A tyrosine on a short helix lies at the heart of this site on TsaE, a tRNA threonylcarbamoyladenosine biosynthesis protein from the Bacteroidota/Chlorobiota group. Our binder is a helical protein of 64 residues. All structures and binding changes described here come from computation, and none from experiment.

Target sequence: MDVEIFLSTSPEQTQEFGENFALRLKPGDVVAFYGELGAGKTEFIKGICAGFRVEEIVSSPTFTVVNQYEGVSRKEKPVTIFHVDLYRINSVAELREVGFEELIEDQQGVKLVEWAEYAVALLPPNRYDIHFYSDDDADSNARRIEVMQVVSPQSAHAVP

Starting binder: QTEEDREKFAKILYEIAMILAEEGKEMTEEEIEELREEFREKAKDYTDEETFDSYFDLALEAVR

Computed backbone of the complex, before any changes:
């Protein structure tokens, strides 16, 4: 399992990494975002959405839990993007009530999940995990972004 | 709950999920309950016991 490390020194660079990462995404893919508030998760997601030429305003759906954007792939095919923010989910029951399990298994949309720590147990075994680290004090723009494609045999995260 | 509390609980949940995914099939029921008690104590300042147990059970269900 390979980990790609990207070092960002600005929000613009983080968005550029996200835009390039979008080239790797296919319908049905899941991307789980982990890390502290303010570490760059939403900026990376704005980049991904720019890569799919989303024209809507992209912001974290903290209160709505899920935003849906419409974009276009490089092959000029429609792509639906589900932007999920689990920050305000207060229980497993609530996570299920918003339809997260059905959403994460959608075969057509790309799912971008912020605060994925709250749903790790429900994530599909084939996905991308992206960890965001901010090692410095508030005056630093430095961010470390670790990208891992999880491709597990059946037993890694979804065992009988 | 503060943003900081939610970040700390999120880190705890991630750690539980990783431990159970890696080792959970080979753990005895006693070892699982020891893990639950250890992490319940770590999480006590950030969430209530009922919420913690529901997330722990979710992670355990995913392994089994």
């Amino acid at each position: 399992m390979d980990v790609e490390i990207f070092l960002s020194t600005s929000p613009e660079q983080t968005q550029e990494f996200g835009e390039n990462f979008a080239l790797r995404l296919k319908p049905g893919d899941v991307v789980a975002f982990y890390g502290e508030l303010g570490a760059g998760k939403t900026e990376f997601i704005k980049g991904i959405c720019a890569g799919f030429r989303v024209e809507e305003i992209v912001s974290s759906p903290t209160f709505t839990v899920v935003n849906q954007y419409e974009g276009v792939s490089r092959k000029e095919k429609p792509v639906t993007i589900f932007h999920v923010d689990l920050y305000r989910i207060n229980s497993v029951a609530e996570l299920r009530e918003v339809g997260f399990e059905e959403l994460i298994e959608d075969q057509q949309g790309v799912k971008l999940v912020e605060w994925a720590e709250y749903a790790v147990a429900l994530l599909p075994p084939n996905r991308y995990d992206i960890h965001f680290y901010s090692d410095d004090d508030a005056d630093s723009n430095a961010r470390r972004i670790e990208v891992m494609q999880v491709v597990s045999p059946q037993s890694a995260h979804a065992v009988p | 709950q503060t943003e900081e509390d939610r970040e700390k609980f999120a880190k705890i949940l991630y750690e539980i999920a990783m431990i159970l995914a890696e080792e959970g099939k080979e753990m005895t029921e006693e070892e699982i309950e020891e893990l639950r008690e250890e992490f319940r104590e770590k999480a006590k300042d950030y969430t209530d016991e009922e919420t913690f147990d529901s997330y722990f059970d979710l992670a355990l269900e995913a392994v089994r």

That tyrosine is the target's Y118. It is touched by R6, F9, A10 and L13 on the binder's first helix and by Y55 on its third. Around it lie the target's loop from L86 to S91, W115, and the helical residues V92, V120, A121 and L122. Each round mutates the binder and is compared with the working design, the best so far.

Round one pairs A21->R in the first helix with Y55->S in the third, and is predicted to diminish binding sharply. A21 has no lasting contact with the target, whereas Y55 rests against the target's S91, V92 and Y118. The mutant cannot be placed reliably, so its contacts are unknown. Losing the large ring is a plausible cause, though the arginine may contribute. Both mutations are dropped.

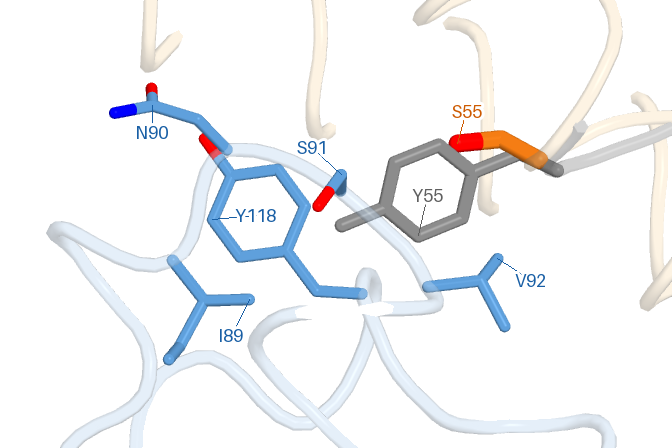
Y55->S beside the target's S91, V92 and Y118, with the old side chain in gray, the new one in orange and target residues in blue. These views use one predicted model apiece and draw its polar contacts as dashes; some don't hold up in repeat predictions, and the text doesn't count them.

In round two, A10->K in the first helix brings a steep fall in predicted binding. The alanine's methyl group nestles against the target's W115, E117 and Y118, and with lysine no trustworthy arrangement of the complex emerges. Lysine might seem a good partner for E117, but there is probably too little room for it. Alanine stays.

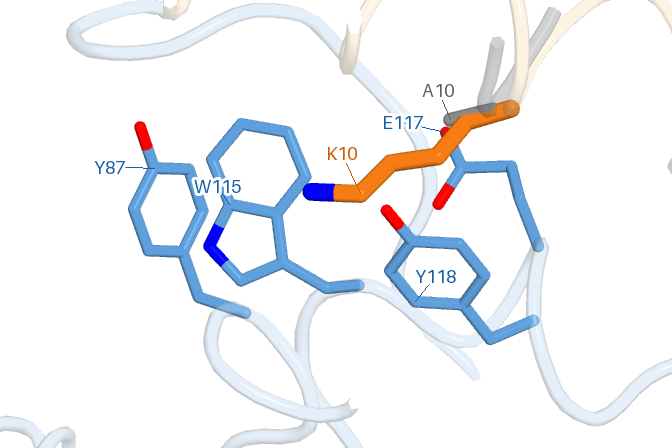
A10->K with the target's W115, E117 and Y118.

Round three makes A17->W, farther along the first helix, and is predicted to boost binding. Alanine touches only the target's V120, while tryptophan covers both V120 and A121. The binder's R6 also picks up a contact with the target's W115. The broad indole ring likely buries nonpolar surface that a methyl group cannot reach. W17 enters the working design.

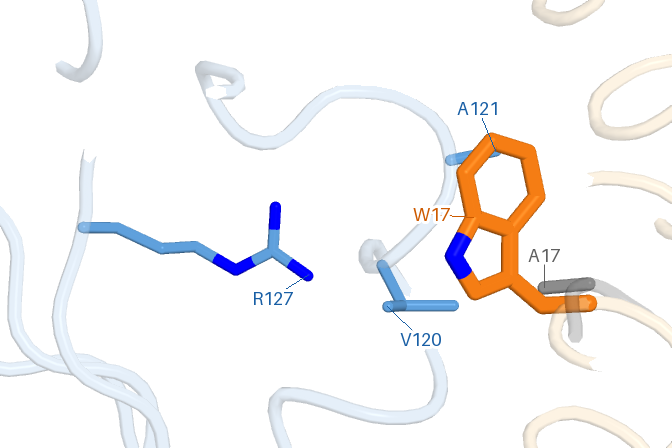
A17->W with the target's V120, A121 and R127.

Round four combines E3->R in the first helix with Y55->F in the third, and predicted binding rises. Arginine lies against the target's L37 and Y87, just as glutamate does. Phenylalanine keeps the tyrosine's contacts with the target's S91 and Y118 and adds N90. Shedding the hydroxyl may let the ring settle better, or the reversed charge may help, and this round cannot separate the two. Both are carried forward.

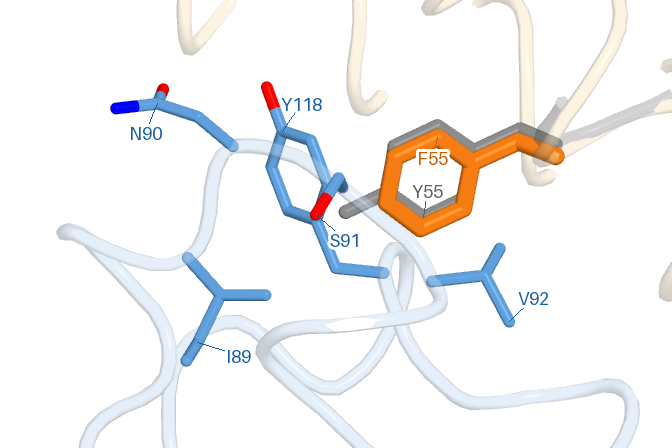
Y55->F among the target's N90, S91 and Y118.

Round five tries R6->M and Y14->F, both in the first helix, and is predicted to diminish binding greatly. R6 forms hydrogen bonds to the backbone of the target's Y87 and I89, and to N90 and Y118. Methionine still leans on Y87, W115 and Y118, but only the hydrogen bond from its own backbone to Y118 survives. Likewise, F14 stays against the target's Y34, E117 and H131 but loses the tyrosine's hydrogen bond to H131. Either polar loss could matter, and neither mutation is kept.

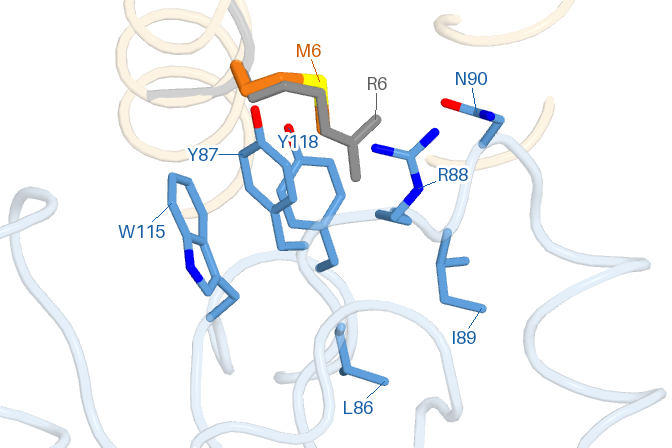
R6->M with the target's Y87, I89, N90, W115 and Y118.

Round six tests R6->M alone, and the predicted loss of binding is again large. The same side-chain hydrogen bonds vanish while the packing remains. Methionine can mimic arginine's greasy stem, but it has nothing like the guanidinium group, which apparently fastens the binder to the target's loop. This mutation is enough for a large loss, which leaves the cost of Y14->F unknown. R6 stays.

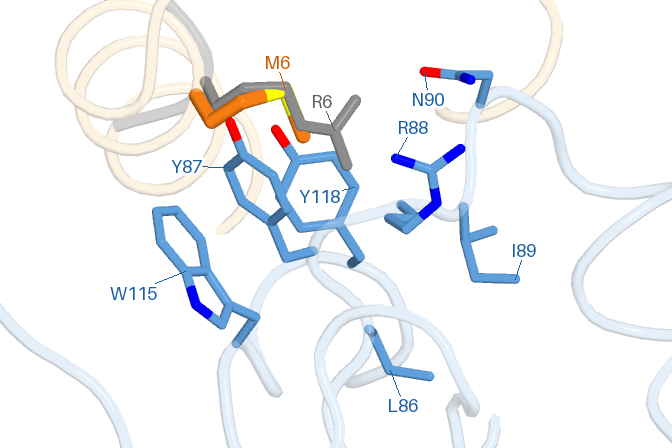
R6->M beside the target's loop from L86 to N90, with W115 and Y118.

Round seven introduces R3->L and A10->V in the first helix, a pair predicted to diminish binding. Leucine keeps the target's L37 and Y87 and adds W115, and valine has the same neighbors as alanine. However, the binder's R6 now touches the target's R88 and loses its packing on W115 and Y118, along with its backbone hydrogen bond to Y118. Extra bulk at either position may be nudging R6 aside. The pair is discarded.

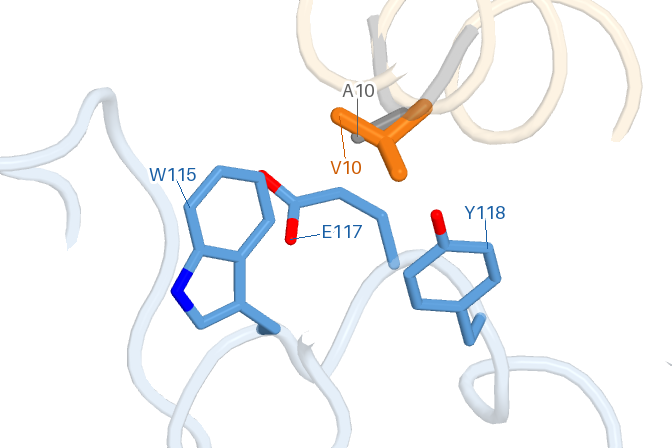
A10->V against the target's W115, E117 and Y118.

With L13->H in the first helix and F55->W in the third, round eight is predicted to diminish binding severely. Histidine stays on the target's Y118 and gains a hydrogen bond to the backbone of E117. Tryptophan gives up the target's N90 but reaches I89, V92 and L95. Meanwhile, the binder's R6 loses its packing on W115 and Y118 and its side-chain hydrogen bond to Y118. The new contacts seem a poor trade for disturbing that arginine, and the working design is unchanged.

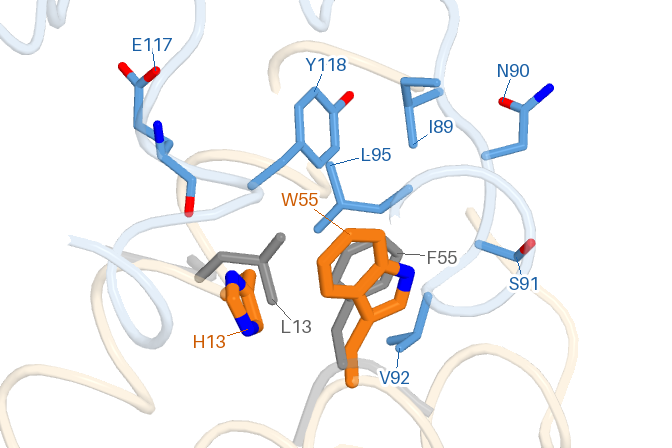
F55->W and L13->H with the target's I89, V92, L95, E117 and Y118.

Round nine, R3->E in the first helix with L58->V in the third, leaves predicted binding about level. Glutamate again lies on the target's L37 and Y87. The shorter valine holds the target's V92 and L122 but lets go of A121, and the binder's E7 loses a hydrogen bond to the backbone of the target's L37. Unless the effects cancel, neither the charge at position 3 nor a slight trimming at 58 matters much. R3 and L58 remain.

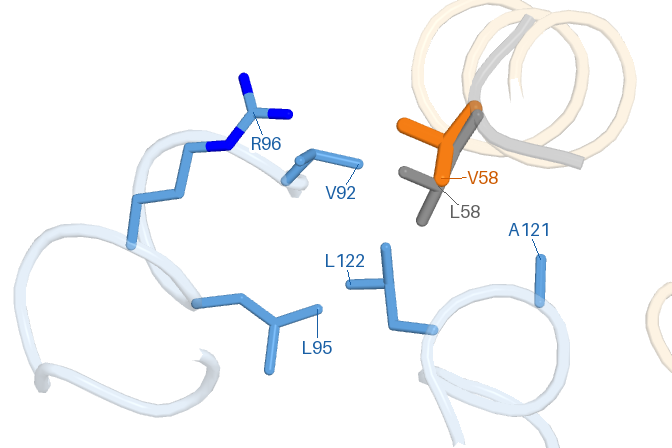
L58->V near the target's V92, A121 and L122.

In round ten, F9->L in the first helix and A62->Y in the third together diminish predicted binding. Leucine still touches the target's Y118. Tyrosine keeps alanine's contact with the target's A121, adds L122 and forms a hydrogen bond to E101. These contacts do not explain the decline, though leucine may cover Y118 less well than an aromatic ring does. Neither is adopted.

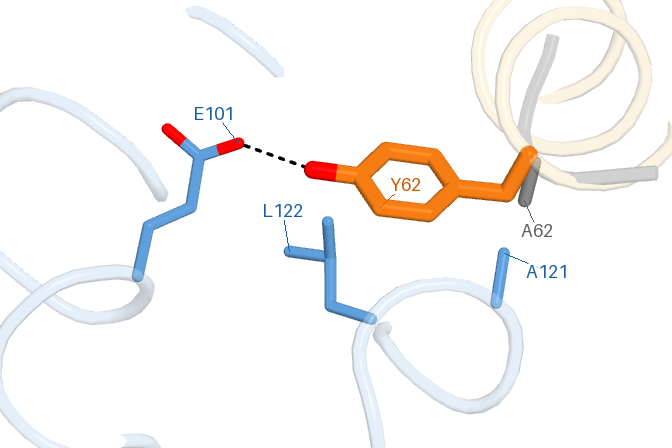
A62->Y with the target's E101, A121 and L122.

Round eleven makes F55->W and L58->A, both in the third helix, and a large drop in binding is predicted. Tryptophan retains the phenylalanine's neighbors and adds the target's I89, V92 and L95, while alanine keeps V92 but loses A121 and L122. As in round eight, the binder's R6 loses its side-chain hydrogen bond to the target's Y118. The recurrence suggests that tryptophan crowds this spot, although the stripped packing at 58 may also cost something. Both are set aside.

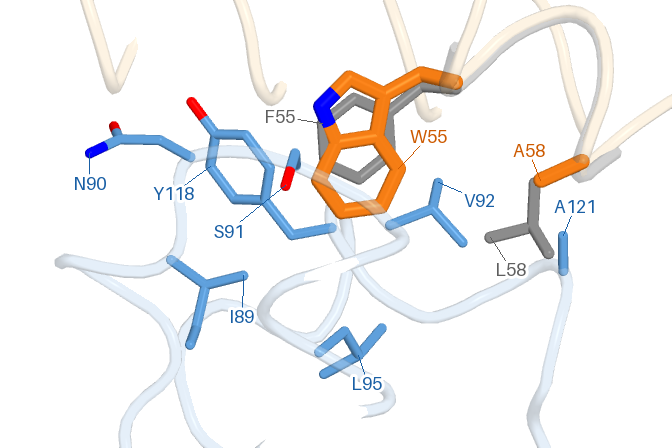
F55->W and L58->A with the target's I89, V92, L95, Y118 and A121.

Round twelve brings E7->S in the first helix and A59->M in the third, and is predicted to boost binding. Serine keeps contact with the target's W115 but gives up the glutamate's contact with E36 and its hydrogen bond to the backbone of L37. Methionine settles on the target's A121, which alanine only grazes. Removing a negative charge beside the acidic E36 may help, as may the added nonpolar packing, but their shares are unknown. Both join the working design.

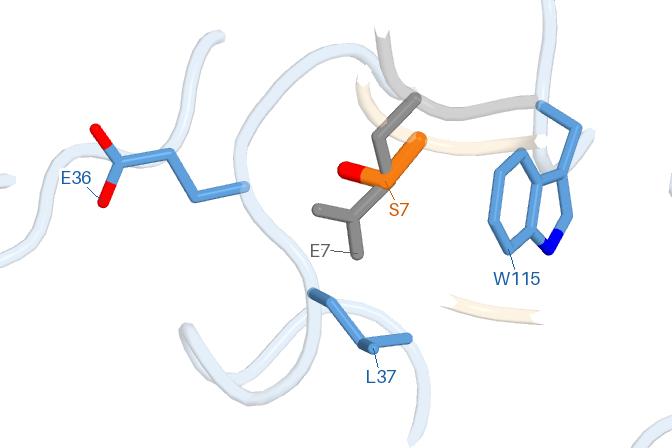
E7->S beside the target's E36, L37 and W115.

For round thirteen, F39->Y in the second helix and D53->E in the third, predicted binding hardly moves. Neither position holds a contact with the target before or after, so these conservative swaps have little to act on. They are not retained.

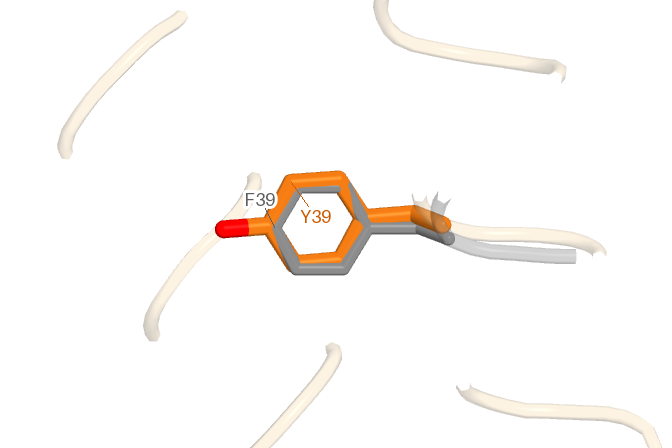
F39->Y, with no target residue near enough to be drawn.

Round fourteen tests E23->R, late in the first helix, and is predicted to leave binding essentially unchanged. Neither glutamate nor arginine engages the target, which probably explains why reversing the charge does so little. E23 stays.

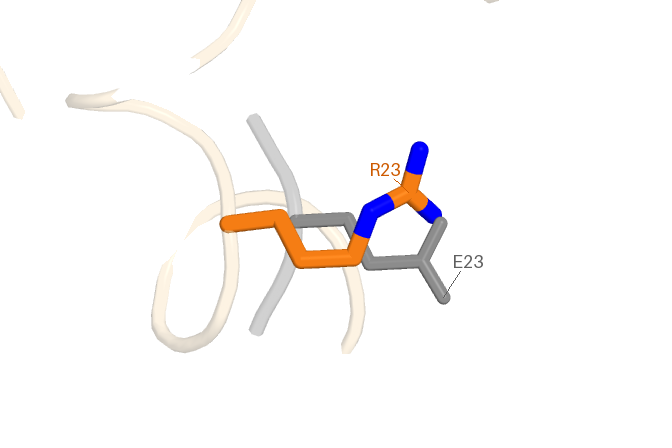
E23->R, with no target residue close enough to show.

Round fifteen repeats E23->R and adds K25->P at the end of the first helix, with no appreciable change in predicted binding. R23 remains out of contact. Unlike the lysine, the proline touches the target, at its final residue, P160. Chain ends are often mobile, so such a contact may be worth little. Neither mutation is kept.

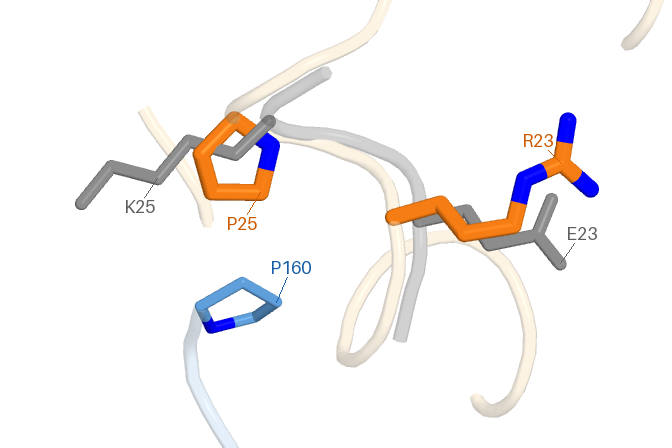
K25->P and E23->R with the target's P160.

Round sixteen makes T2->E and R3->H at the start of the first helix, and is predicted to diminish binding. Position 2 only brushes the target's Y87, whether as threonine or glutamate. Histidine keeps the arginine's packing on L37 and Y87 and adds hydrogen bonding to Y87, yet the binder's R6 loses contact with the target's W115. A shift around R6 may outweigh the new bonds, though neither mutation is tested alone. The pair is dropped.

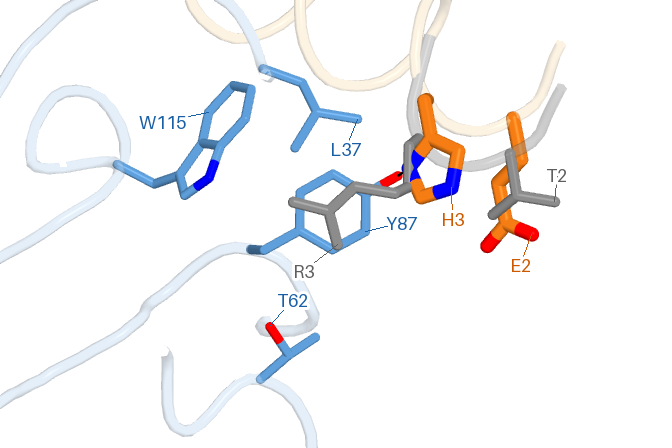
R3->H and T2->E with the target's L37, Y87 and W115.

The best design overall is the one from round twelve, carrying E3->R, E7->S, A17->W, Y55->F and A59->M. Its interface is modelled with confidence, and it is predicted to bind far better than the starting design.

Final binder: QTREDRSKFAKILYEIWMILAEEGKEMTEEEIEELREEFREKAKDYTDEETFDSFFDLMLEAVR

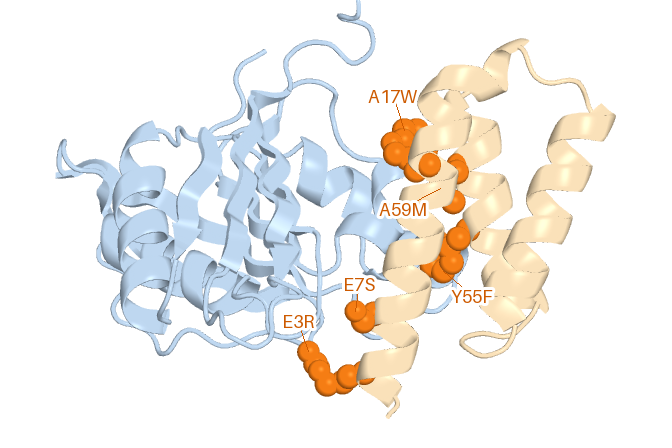
The whole final complex, with the target in pale blue, the binder in pale orange and side chains that differ from the start as orange spheres.

What does this target want from a binder? The predictions favor an arginine at binder position 6, hydrogen bonded to the target's loop from Y87 to N90 and to Y118. Around Y118, they favor a small alanine at 10 and a phenylalanine at 55, with F9 and L13 completing the nonpolar cover. The target's patch of V120, A121 and L122 suits nonpolar side chains, with tryptophan at binder position 17 the clearest gain and leucine or valine at 58. Methionine at 59 and a small, uncharged serine at 7 are favored as a pair. Y14 supplies a hydrogen bond to the target's H131, though its separate value is untested.

The predictions argue against methionine at 6 and lysine at 10 and, less directly, against serine or tryptophan at 55. Changes away from the interface offer little. Above all, be wary of extra contacts that come with a disturbance of the binder's R6, since those designs repeatedly lose predicted binding.